# Reshaping a Nanobody Paratope, One Side Chain at a Time

The target is a DUF1642 domain-containing protein, and the sequence used here may be only one domain of it. The starting binder is a nanobody, a single antibody domain that reaches its target mainly through three loops, CDR1 to CDR3. Structures and outcomes alike are computed, not measured: each verdict reflects how a structure prediction model rates the variant's interface, so whether any design really binds is unknown.

Target sequence: MRLYKLLKDLPTVKAGAIFKEKIKIDGTRVLKACESGRKHSILVREIDNFDEWFEPTDSINWNLKWNDTYWYIDYWGKVSCRNYTDAIIDRLNIDNGNTYHTEEECKEAHERKLAEVRLRKTSDFEPIFESEYGGWIVYFDHENRMLDCTKVFSCDRGEPVHYATKEDAERSIKENREDWLIYFGVKE

Starting binder: QVQLQESGGGLVQPGGSLRLSCAASGRIDSDAWMSWFRQAPGKEREFVATAHWSLNFRFYADSVQGRFTVSRDNAKNTVYLQMNSLKPEDTAVYYCAIINERGNHMIVDYWGQGTQVTVSS

Modelled complex:
């Protein structure tokens, strides 16, 4: 589910409003306002310059009010909190996606980012998608509840790291198991 | 100094269609929104649909999405509202409006006189 923040005022809707993207059965993409008193629908195909009007967001109702407490990763890389006062740091934290409702949510997001960084360091392989040399990736098999790997060719750049061989990917699963589970958000 | 004149209202049976027109006398700013509102007896005026004057950007109240289509003809300074699959609850006076940004606020600069739409069996 994707959420979008309105960047400029529309007739009857103030900037900062959160819209939820819904996909109809026929594939039509629609933005619906999340505020319960507002019943507006905007077809995505009927929005010129979409990025001028909307930006992606990761939170429902991520509208900080004056003096709301929120959690963030500070300059020193530590979990901290502050009250929203529309200060420059508050705006930067919001714009960089560095705001969380709880300390635990903030810690988990931070741990996942650090796991991704560590995993990226486990391979020097750079995929050559034009030549179908995408290498091997690690994924979590939810049906069997295990880490596994598969060969990729010309697509699927959504993974943090690609390995040159199956053996390298399998070794990473064994040696970096905890970081892979943190990255995929899986508890044992 | 823009005047808005709606036309095309009338009586129609449920399931029928009507097309409203709103002709503007005067210049419409390129960043303006040409909008339709409606007011049923005993109710507050409510938003129906809007179109940006220059961009292809249109949106609707949920209650009319898929049934109503707003469009414009810039050469004729006119906005239209095609209303299909009409229901008794669509009965109202329909108003055209020009909305502009003034000092970081969206303000209705001009209202039309309104045109009556009645949906009854």

Residues are numbered sequentially along each chain, not by an antibody scheme.

The site poses a mixed chemical problem. The target offers greasy surface from Leu10, Pro11, Ile42, Ile47 and Trp53, but charged residues surround it: Lys32 and Lys39 on one side, Glu46 and Asp48 on another, Asp9 and Lys14 near the binder's CDR3. A binder has to cover the greasy part while satisfying the polar rim. Each mutant below is built on the best design so far, which at first is the starting binder. Before reading each outcome, try to guess it.

## 1. W33K

Trp33 sits in CDR1 of the binder, where its broad aromatic ring lies against the target's Leu10, Pro11 and Trp53. The mutation replaces it with lysine, a long, flexible chain ending in a positive charge.

Swap in W33K and the result is predicted to be a weaker binder than the best design so far, which stays unchanged. The model gives no reliable placement for this mutant, so its new contacts can't be read. A likely reason is that a charged chain is a poor substitute for an aromatic ring on a greasy surface.

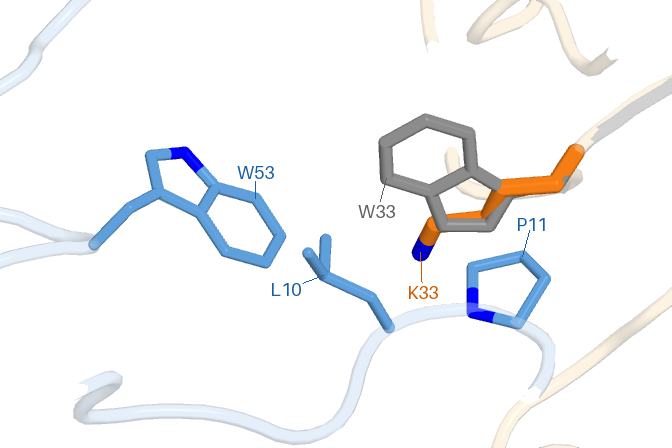
W33K laid onto the earlier design's pose, with the old side chain in gray, the new one in orange and the target's Leu10, Pro11 and Trp53 in blue. The close-ups each come from a single predicted structure, whose polar contacts are dashed; the description keeps to bonds found in a majority of the models.

## 2. R58H

Arg58, in CDR2 of the binder, forms a salt bridge with the target's Glu46, lies against it, and pairs with it backbone to backbone. Histidine is shorter and carries less positive charge.

With R58H, predicted binding holds steady versus the best design so far, and the mutation is not carried forward. In the model, His58 loses the salt bridge and its backbone now pairs with the target's Arg45. Elsewhere, binder Gln65 gains contact with Leu43, while binder Asp62 loses one hydrogen bond to the backbone of Ser41. These contacts don't explain why losing a salt bridge appears to cost so little.

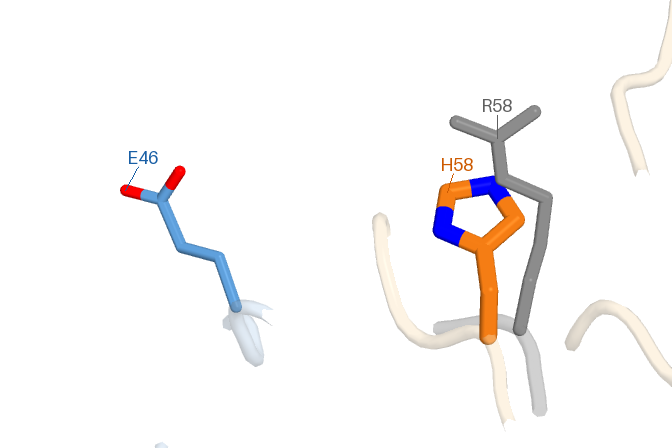
R58H beside the target's Glu46.

## 3. F57Y

Phe57 lies in the middle of CDR2, with its ring among the target's Leu10, Ile42, Ile47 and Trp53. Tyrosine keeps the ring and adds a hydroxyl group.

With F57Y, this binder is predicted to grip the target worse, so phenylalanine stays. The model has no dependable pose for the mutant. The added hydroxyl may sit poorly among so many greasy neighbors.

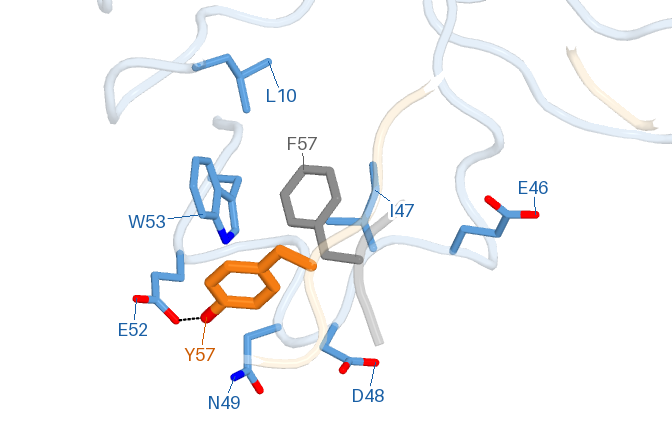
F57Y near the target's Leu10, Ile47 and Trp53, with Glu46, Asp48, Asn49 and Glu52 also drawn.

## 4. F59Y

Phe59, two positions along in CDR2, touches the target's Leu10, Pro11, His40 and Ile42. The mutation is the same as in the previous mutant: a ring gains a hydroxyl.

Relative to the best design so far, F59Y probably binds better, by the model's estimate. It becomes the new best design, and Tyr59 is carried forward. Tyr59 keeps all four contacts and adds hydrogen bonds to both the backbone and the side chain of the target's Thr12. Nearby, binder Asn56 now touches Asp48, while Gln65 loses its contact with Ser41. The likely gain is polar bonding added without giving up greasy contact.

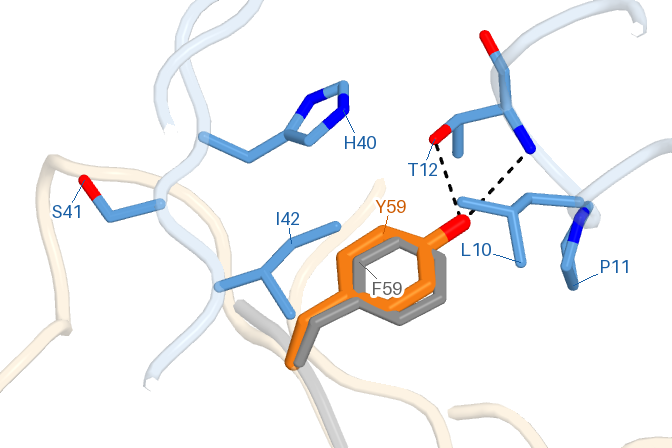
F59Y with the target's Leu10, Pro11, Thr12, His40, Ser41 and Ile42.

## 5. F57K

On the new background, the binder's Phe57 touches the target's Phe54 as well as Leu10, Ile42, Ile47 and Trp53. Here it becomes lysine.

Swap in F57K and the mutant is predicted to end up a far weaker binder; the best design so far stands. No trustworthy pose emerges. The probable problem is a positive charge placed where every listed neighbor is greasy.

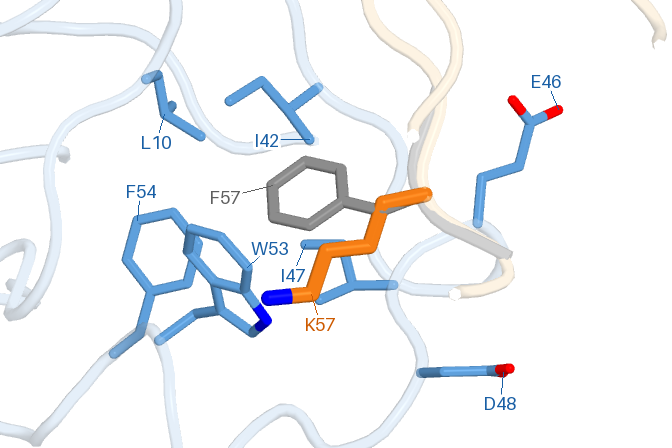
F57K laid onto the earlier design's pose, near the target's Leu10, Ile42, Glu46, Ile47, Asp48, Trp53 and Phe54.

## 6. Y59S

Tyr59 holds the contacts described in mutant 4: Leu10, Pro11, His40 and Ile42, plus two hydrogen bonds to Thr12. Serine keeps a hydroxyl but loses the ring.

With Y59S, predicted binding deteriorates versus the best design so far, so Tyr59 remains. Ser59 makes only a hydrogen bond to the target's His40. Elsewhere, binder Arg58 and Gln65 gain contacts with Glu46 and Ser41, while binder His52 and Asp62 lose theirs with Trp53 and His40. The small side chain probably leaves too much of the greasy surface uncovered.

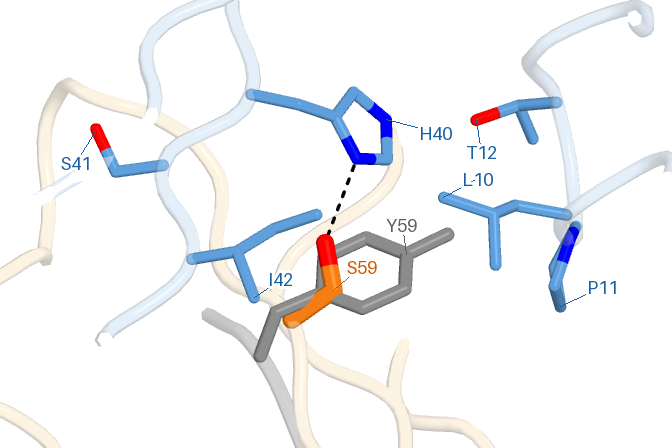
Y59S with the target's Leu10, Pro11, Thr12, His40, Ser41 and Ile42.

## 7. F57Q

The binder's Phe57, still among Leu10, Ile42, Ile47, Trp53 and Phe54 of the target, becomes glutamine, which is polar but uncharged.

With F57Q, this binder is predicted to grip the target much worse, and the mutation is dropped. Again the model offers no reliable pose. Since glutamine has no charge, polarity and the missing ring may be enough to do the damage.

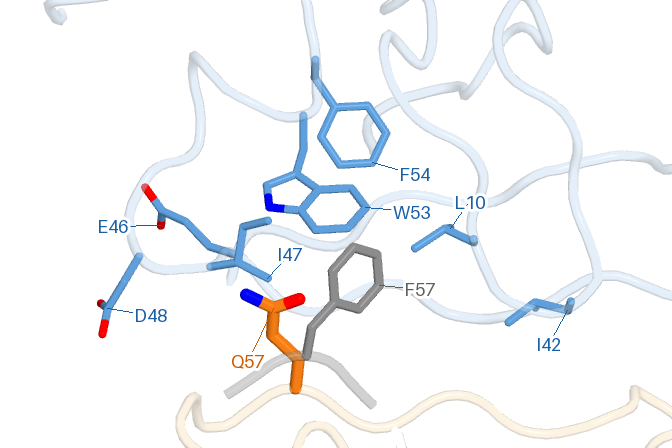
F57Q near the target's Leu10, Ile42, Glu46, Ile47, Asp48, Trp53 and Phe54.

## 8. N104E

Asn104 is in CDR3, where its backbone makes a hydrogen bond to the target's Lys14. Glutamate brings a negative charge close to that lysine.

Relative to the best design so far, N104E probably binds the same, according to the prediction, and Asn104 is kept. The backbone hydrogen bond to Lys14 persists, and no salt bridge appears. A side-chain swap may matter little here because the backbone makes the contact.

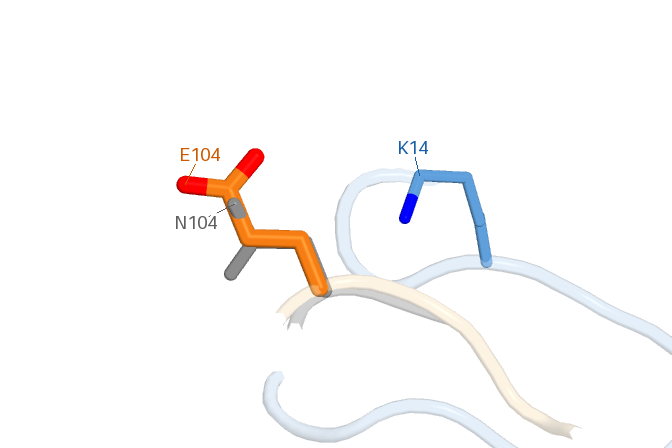
N104E beside the target's Lys14.

## 9. F57A

Phe57, with its five greasy target neighbors, is now cut back to alanine. No charge or polar group is introduced; the mutation mainly removes bulk.

Swap in F57A and the model expects a far weaker binder. Phenylalanine stays in the best design so far. The mutant has no dependable pose, but the likely cause is lost volume: alanine is too small to fill the space the ring occupied.

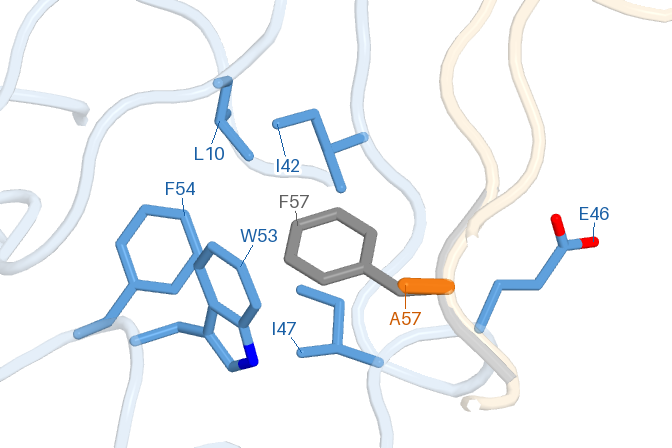
F57A laid onto the earlier design's pose, near the target's Leu10, Ile42, Glu46, Ile47, Trp53 and Phe54.

## 10. Y59H

Tyr59 still combines contact with Leu10, Pro11, His40 and Ile42 with its hydrogen bonds to Thr12. Histidine is also a ring, though smaller and more polar.

With Y59H, predicted binding deteriorates sharply versus the best design so far, and Tyr59 is retained. The model can't place this mutant with confidence, so the contacts don't show why it fares so badly. One possibility is that the smaller, more polar ring covers the greasy surface less well.

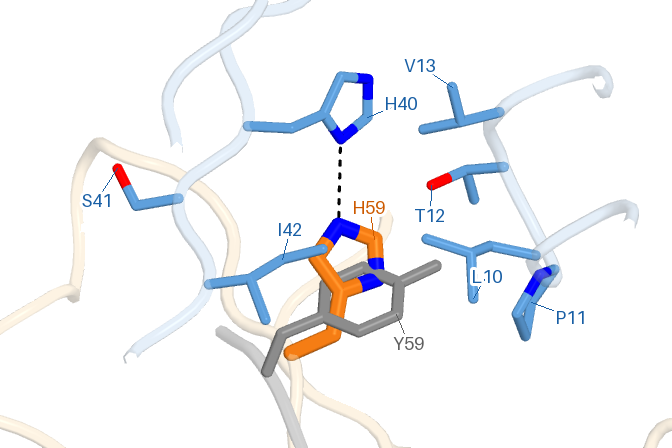
Y59H with the target's Leu10, Pro11, Thr12, Val13, His40, Ser41 and Ile42.

## 11. F57I

Phe57 next becomes isoleucine, which is greasy like the residue it replaces but has no ring. The contacts at stake are Leu10, Ile42, Ile47, Trp53 and Phe54.

With F57I, this binder is predicted to grip the target worse, so the mutation is not kept. Ile57 holds on to Ile47 and Trp53 but loses the other three. Around it, binder Arg58 loses its backbone pairing with Glu46 but touches that residue's side chain, Asn56 trades a backbone hydrogen bond to Asp48 for a side-chain one, and Gln65 gains contact with Ser41. Isoleucine probably suits the greasy setting but reaches less of it.

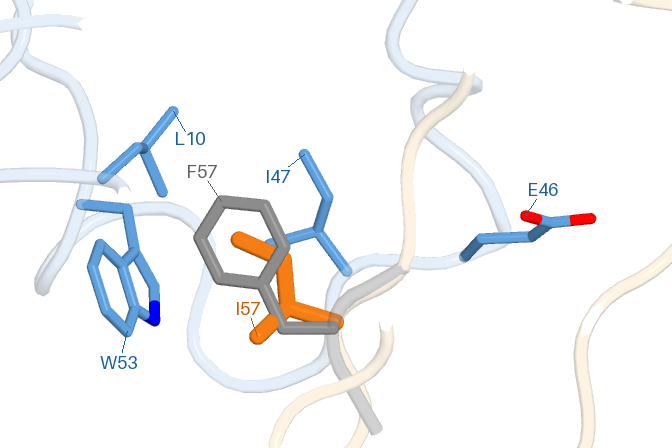
F57I, with the old binder laid onto the new pose, near the target's Leu10, Glu46, Ile47 and Trp53.

## 12. N56Y

Asn56, in CDR2, pairs backbone to backbone with the target's Asp48, makes a further backbone hydrogen bond to it, and touches it. Tyrosine is much larger and adds an aromatic ring.

Relative to the best design so far, N56Y probably binds better, the model suggests. It becomes the new best design, so Tyr56 joins Tyr59. The backbone pairing with Asp48 survives, though the further backbone hydrogen bond does not. Tyr56 also touches Glu46 and forms a hydrogen bond to it, and binder Gln65 now meets Leu43. The larger side chain likely helps by reaching a second target residue.

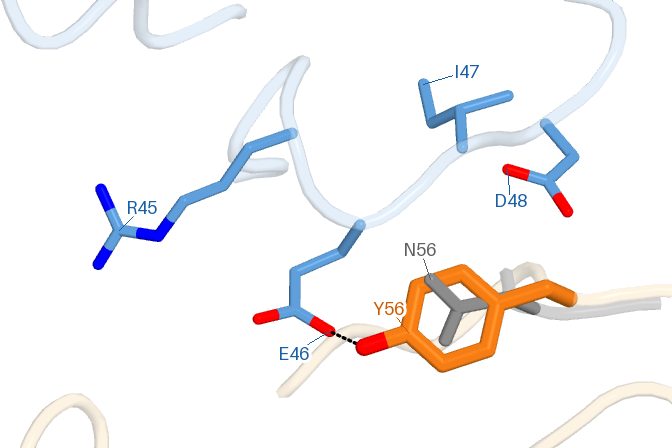
N56Y with the target's Arg45, Glu46, Ile47 and Asp48.

## 13. L55Y

Leu55, also in CDR2, lies against the target's Trp53. Tyrosine offers more surface and a hydroxyl.

Swap in L55Y and the mutant is predicted to bind just like the best design so far; Leu55 stays. Tyr55 keeps Trp53, adds contact with Asn49 and Glu52, and forms a hydrogen bond to Glu52. The contacts don't explain why these additions bring no predicted gain. More contacts need not mean a better predicted binder.

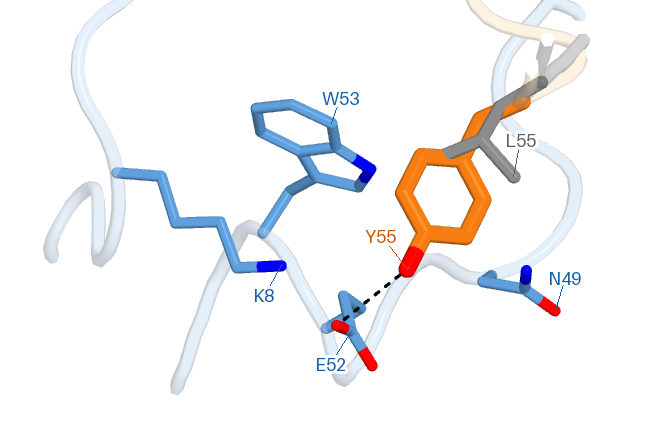
L55Y with the target's Lys8, Asn49, Glu52 and Trp53.

## 14. F57Y

This mutation returns on a changed background that carries both Tyr56 and Tyr59. Phe57 still touches Leu10, Ile42, Ile47, Trp53 and Phe54 of the target.

With F57Y, predicted binding deteriorates heavily versus the best design so far, which keeps Phe57. There is still no reliable pose. The earlier inference still fits: a hydroxyl is probably unwelcome here. The contacts don't show why the predicted loss is larger this time.

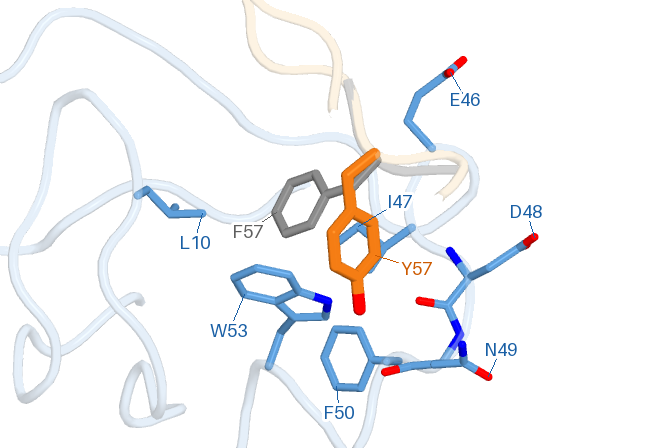
F57Y laid onto the earlier design's pose, near the target's Leu10, Glu46, Ile47, Asp48, Asn49, Phe50 and Trp53.

## 15. I99L

Ile99, in CDR3, touches the target's Pro11. Leucine has the same size and greasy character, with its branch placed differently.

With I99L, this binder is predicted to grip the target about the same, and Ile99 is kept. Leu99 also touches Pro11. Such similar side chains probably make nearly equivalent contacts.

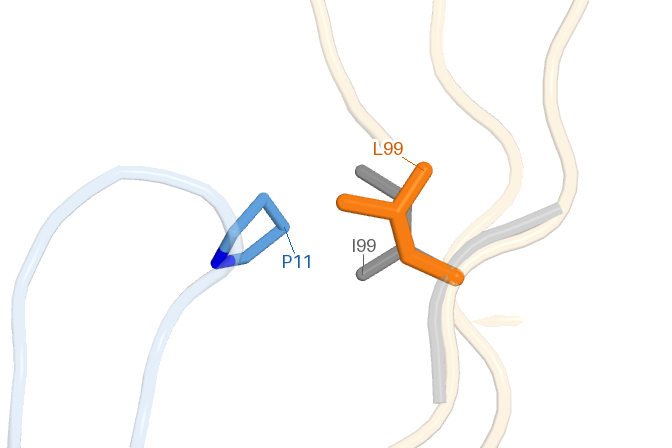
I99L, with the old binder laid onto the new pose, beside the target's Pro11.

## 16. W33M

Trp33 still covers the target's Leu10, Pro11 and Trp53. Methionine is greasy and flexible but has no ring.

Relative to the best design so far, W33M probably binds far worse, on the model's reckoning, so Trp33 stays. No pose is dependable. As methionine is uncharged, the loss of the large aromatic surface is the likelier culprit.

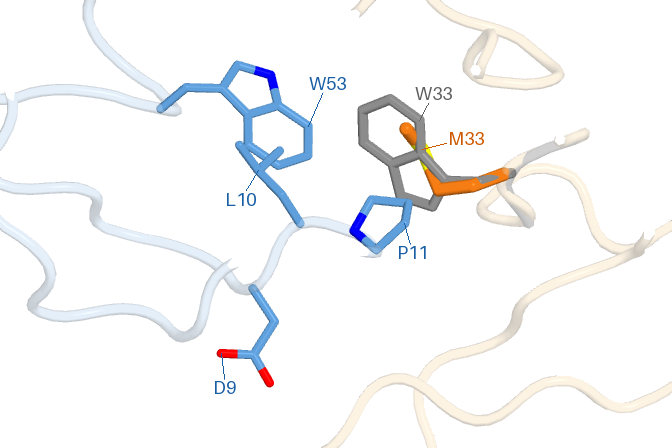
W33M laid onto the earlier design's pose, near the target's Asp9, Leu10, Pro11 and Trp53.

## 17. I99F

Ile99 and its contact with Pro11 come up again, this time with a change to phenylalanine, which is larger and aromatic.

Swap in I99F and the outcome is a stronger predicted binder. This is the new best design, carrying Phe99 with Tyr56 and Tyr59. Phe99 still touches Pro11. Around it, binder Met106 gains a backbone hydrogen bond to Asp9 but loses Pro11, Asn104 loses its bond to Lys14, and binder Glu101 no longer sits close to the like-charged Asp9. Greater aromatic surface on Pro11 may help, though the surrounding shifts leave the cause uncertain.

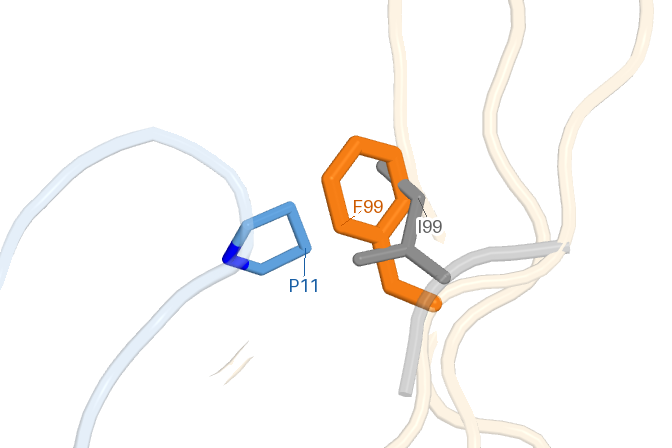
I99F beside the target's Pro11.

## 18. E101R

Glu101, in CDR3, has no steady contact with the target. Arginine reverses its charge, in a region where the target presents Asp9.

With E101R, predicted binding holds steady versus the best design so far, and Glu101 remains. Arg101 forms a hydrogen bond to the backbone of Asp9, but binder Asp62 loses its salt bridge with the target's Lys32. The gain and the loss may offset each other.

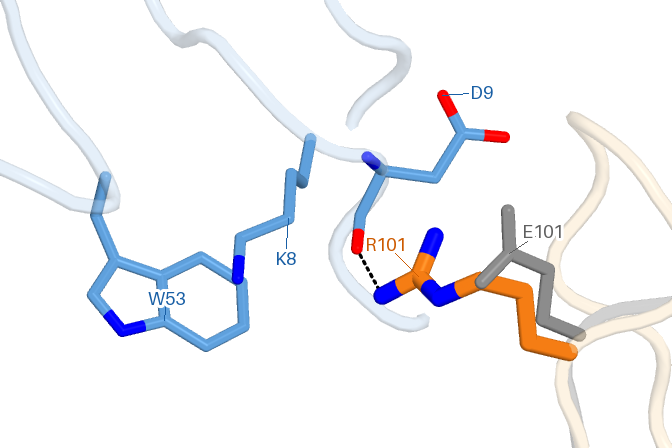
E101R with the target's Lys8, Asp9 and Trp53.

## The overall best design

The best design overall is the I99F mutant, which differs from the starting binder by F59Y, N56Y and I99F. It is predicted to bind far better than the start, with moderate confidence in its modelled interface.

Final binder: QVQLQESGGGLVQPGGSLRLSCAASGRIDSDAWMSWFRQAPGKEREFVATAHWSLYFRYYADSVQGRFTVSRDNAKNTVYLQMNSLKPEDTAVYYCAIFNERGNHMIVDYWGQGTQVTVSS

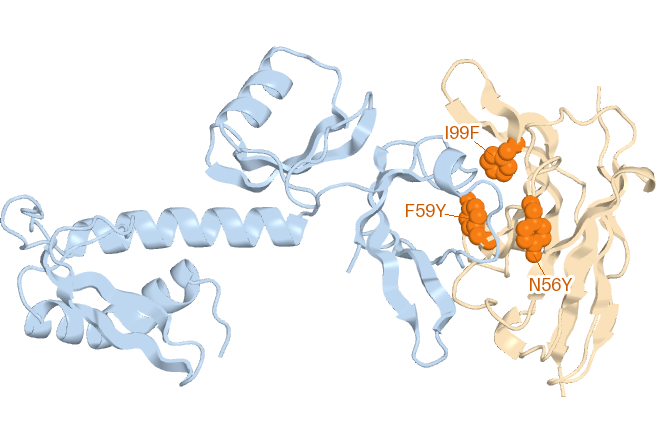
The whole final complex, with the target in pale blue, the binder in pale orange, and the side chains that differ from the start as orange spheres.

## What this target wants from a binder

The predictions favor a greasy, aromatic core. Position 57 is the most demanding: it wants phenylalanine, set among Leu10, Ile42, Ile47, Trp53 and Phe54. Tyrosine, lysine, glutamine, alanine and isoleucine all fare worse there, so avoid charge, added polarity and lost bulk. Position 33 favors tryptophan over lysine or methionine.

Position 59 wants a ring that can also form hydrogen bonds. Tyrosine is favored over phenylalanine, apparently by reaching Thr12, while serine and histidine fall short. At position 56, tyrosine is favored over asparagine, plausibly because it reaches Glu46 while keeping its backbone pairing with Asp48.

Position 99, against Pro11, tolerates isoleucine or leucine but favors phenylalanine, for reasons the contacts leave open. Positions 55, 58, 101 and 104 look more forgiving, at least to the single substitution tried at each. There, even a new hydrogen bond or a lost salt bridge leaves the prediction about level. The broader lesson is to protect the aromatic core first, then look for polar contacts at its edge that cost none of its greasy coverage.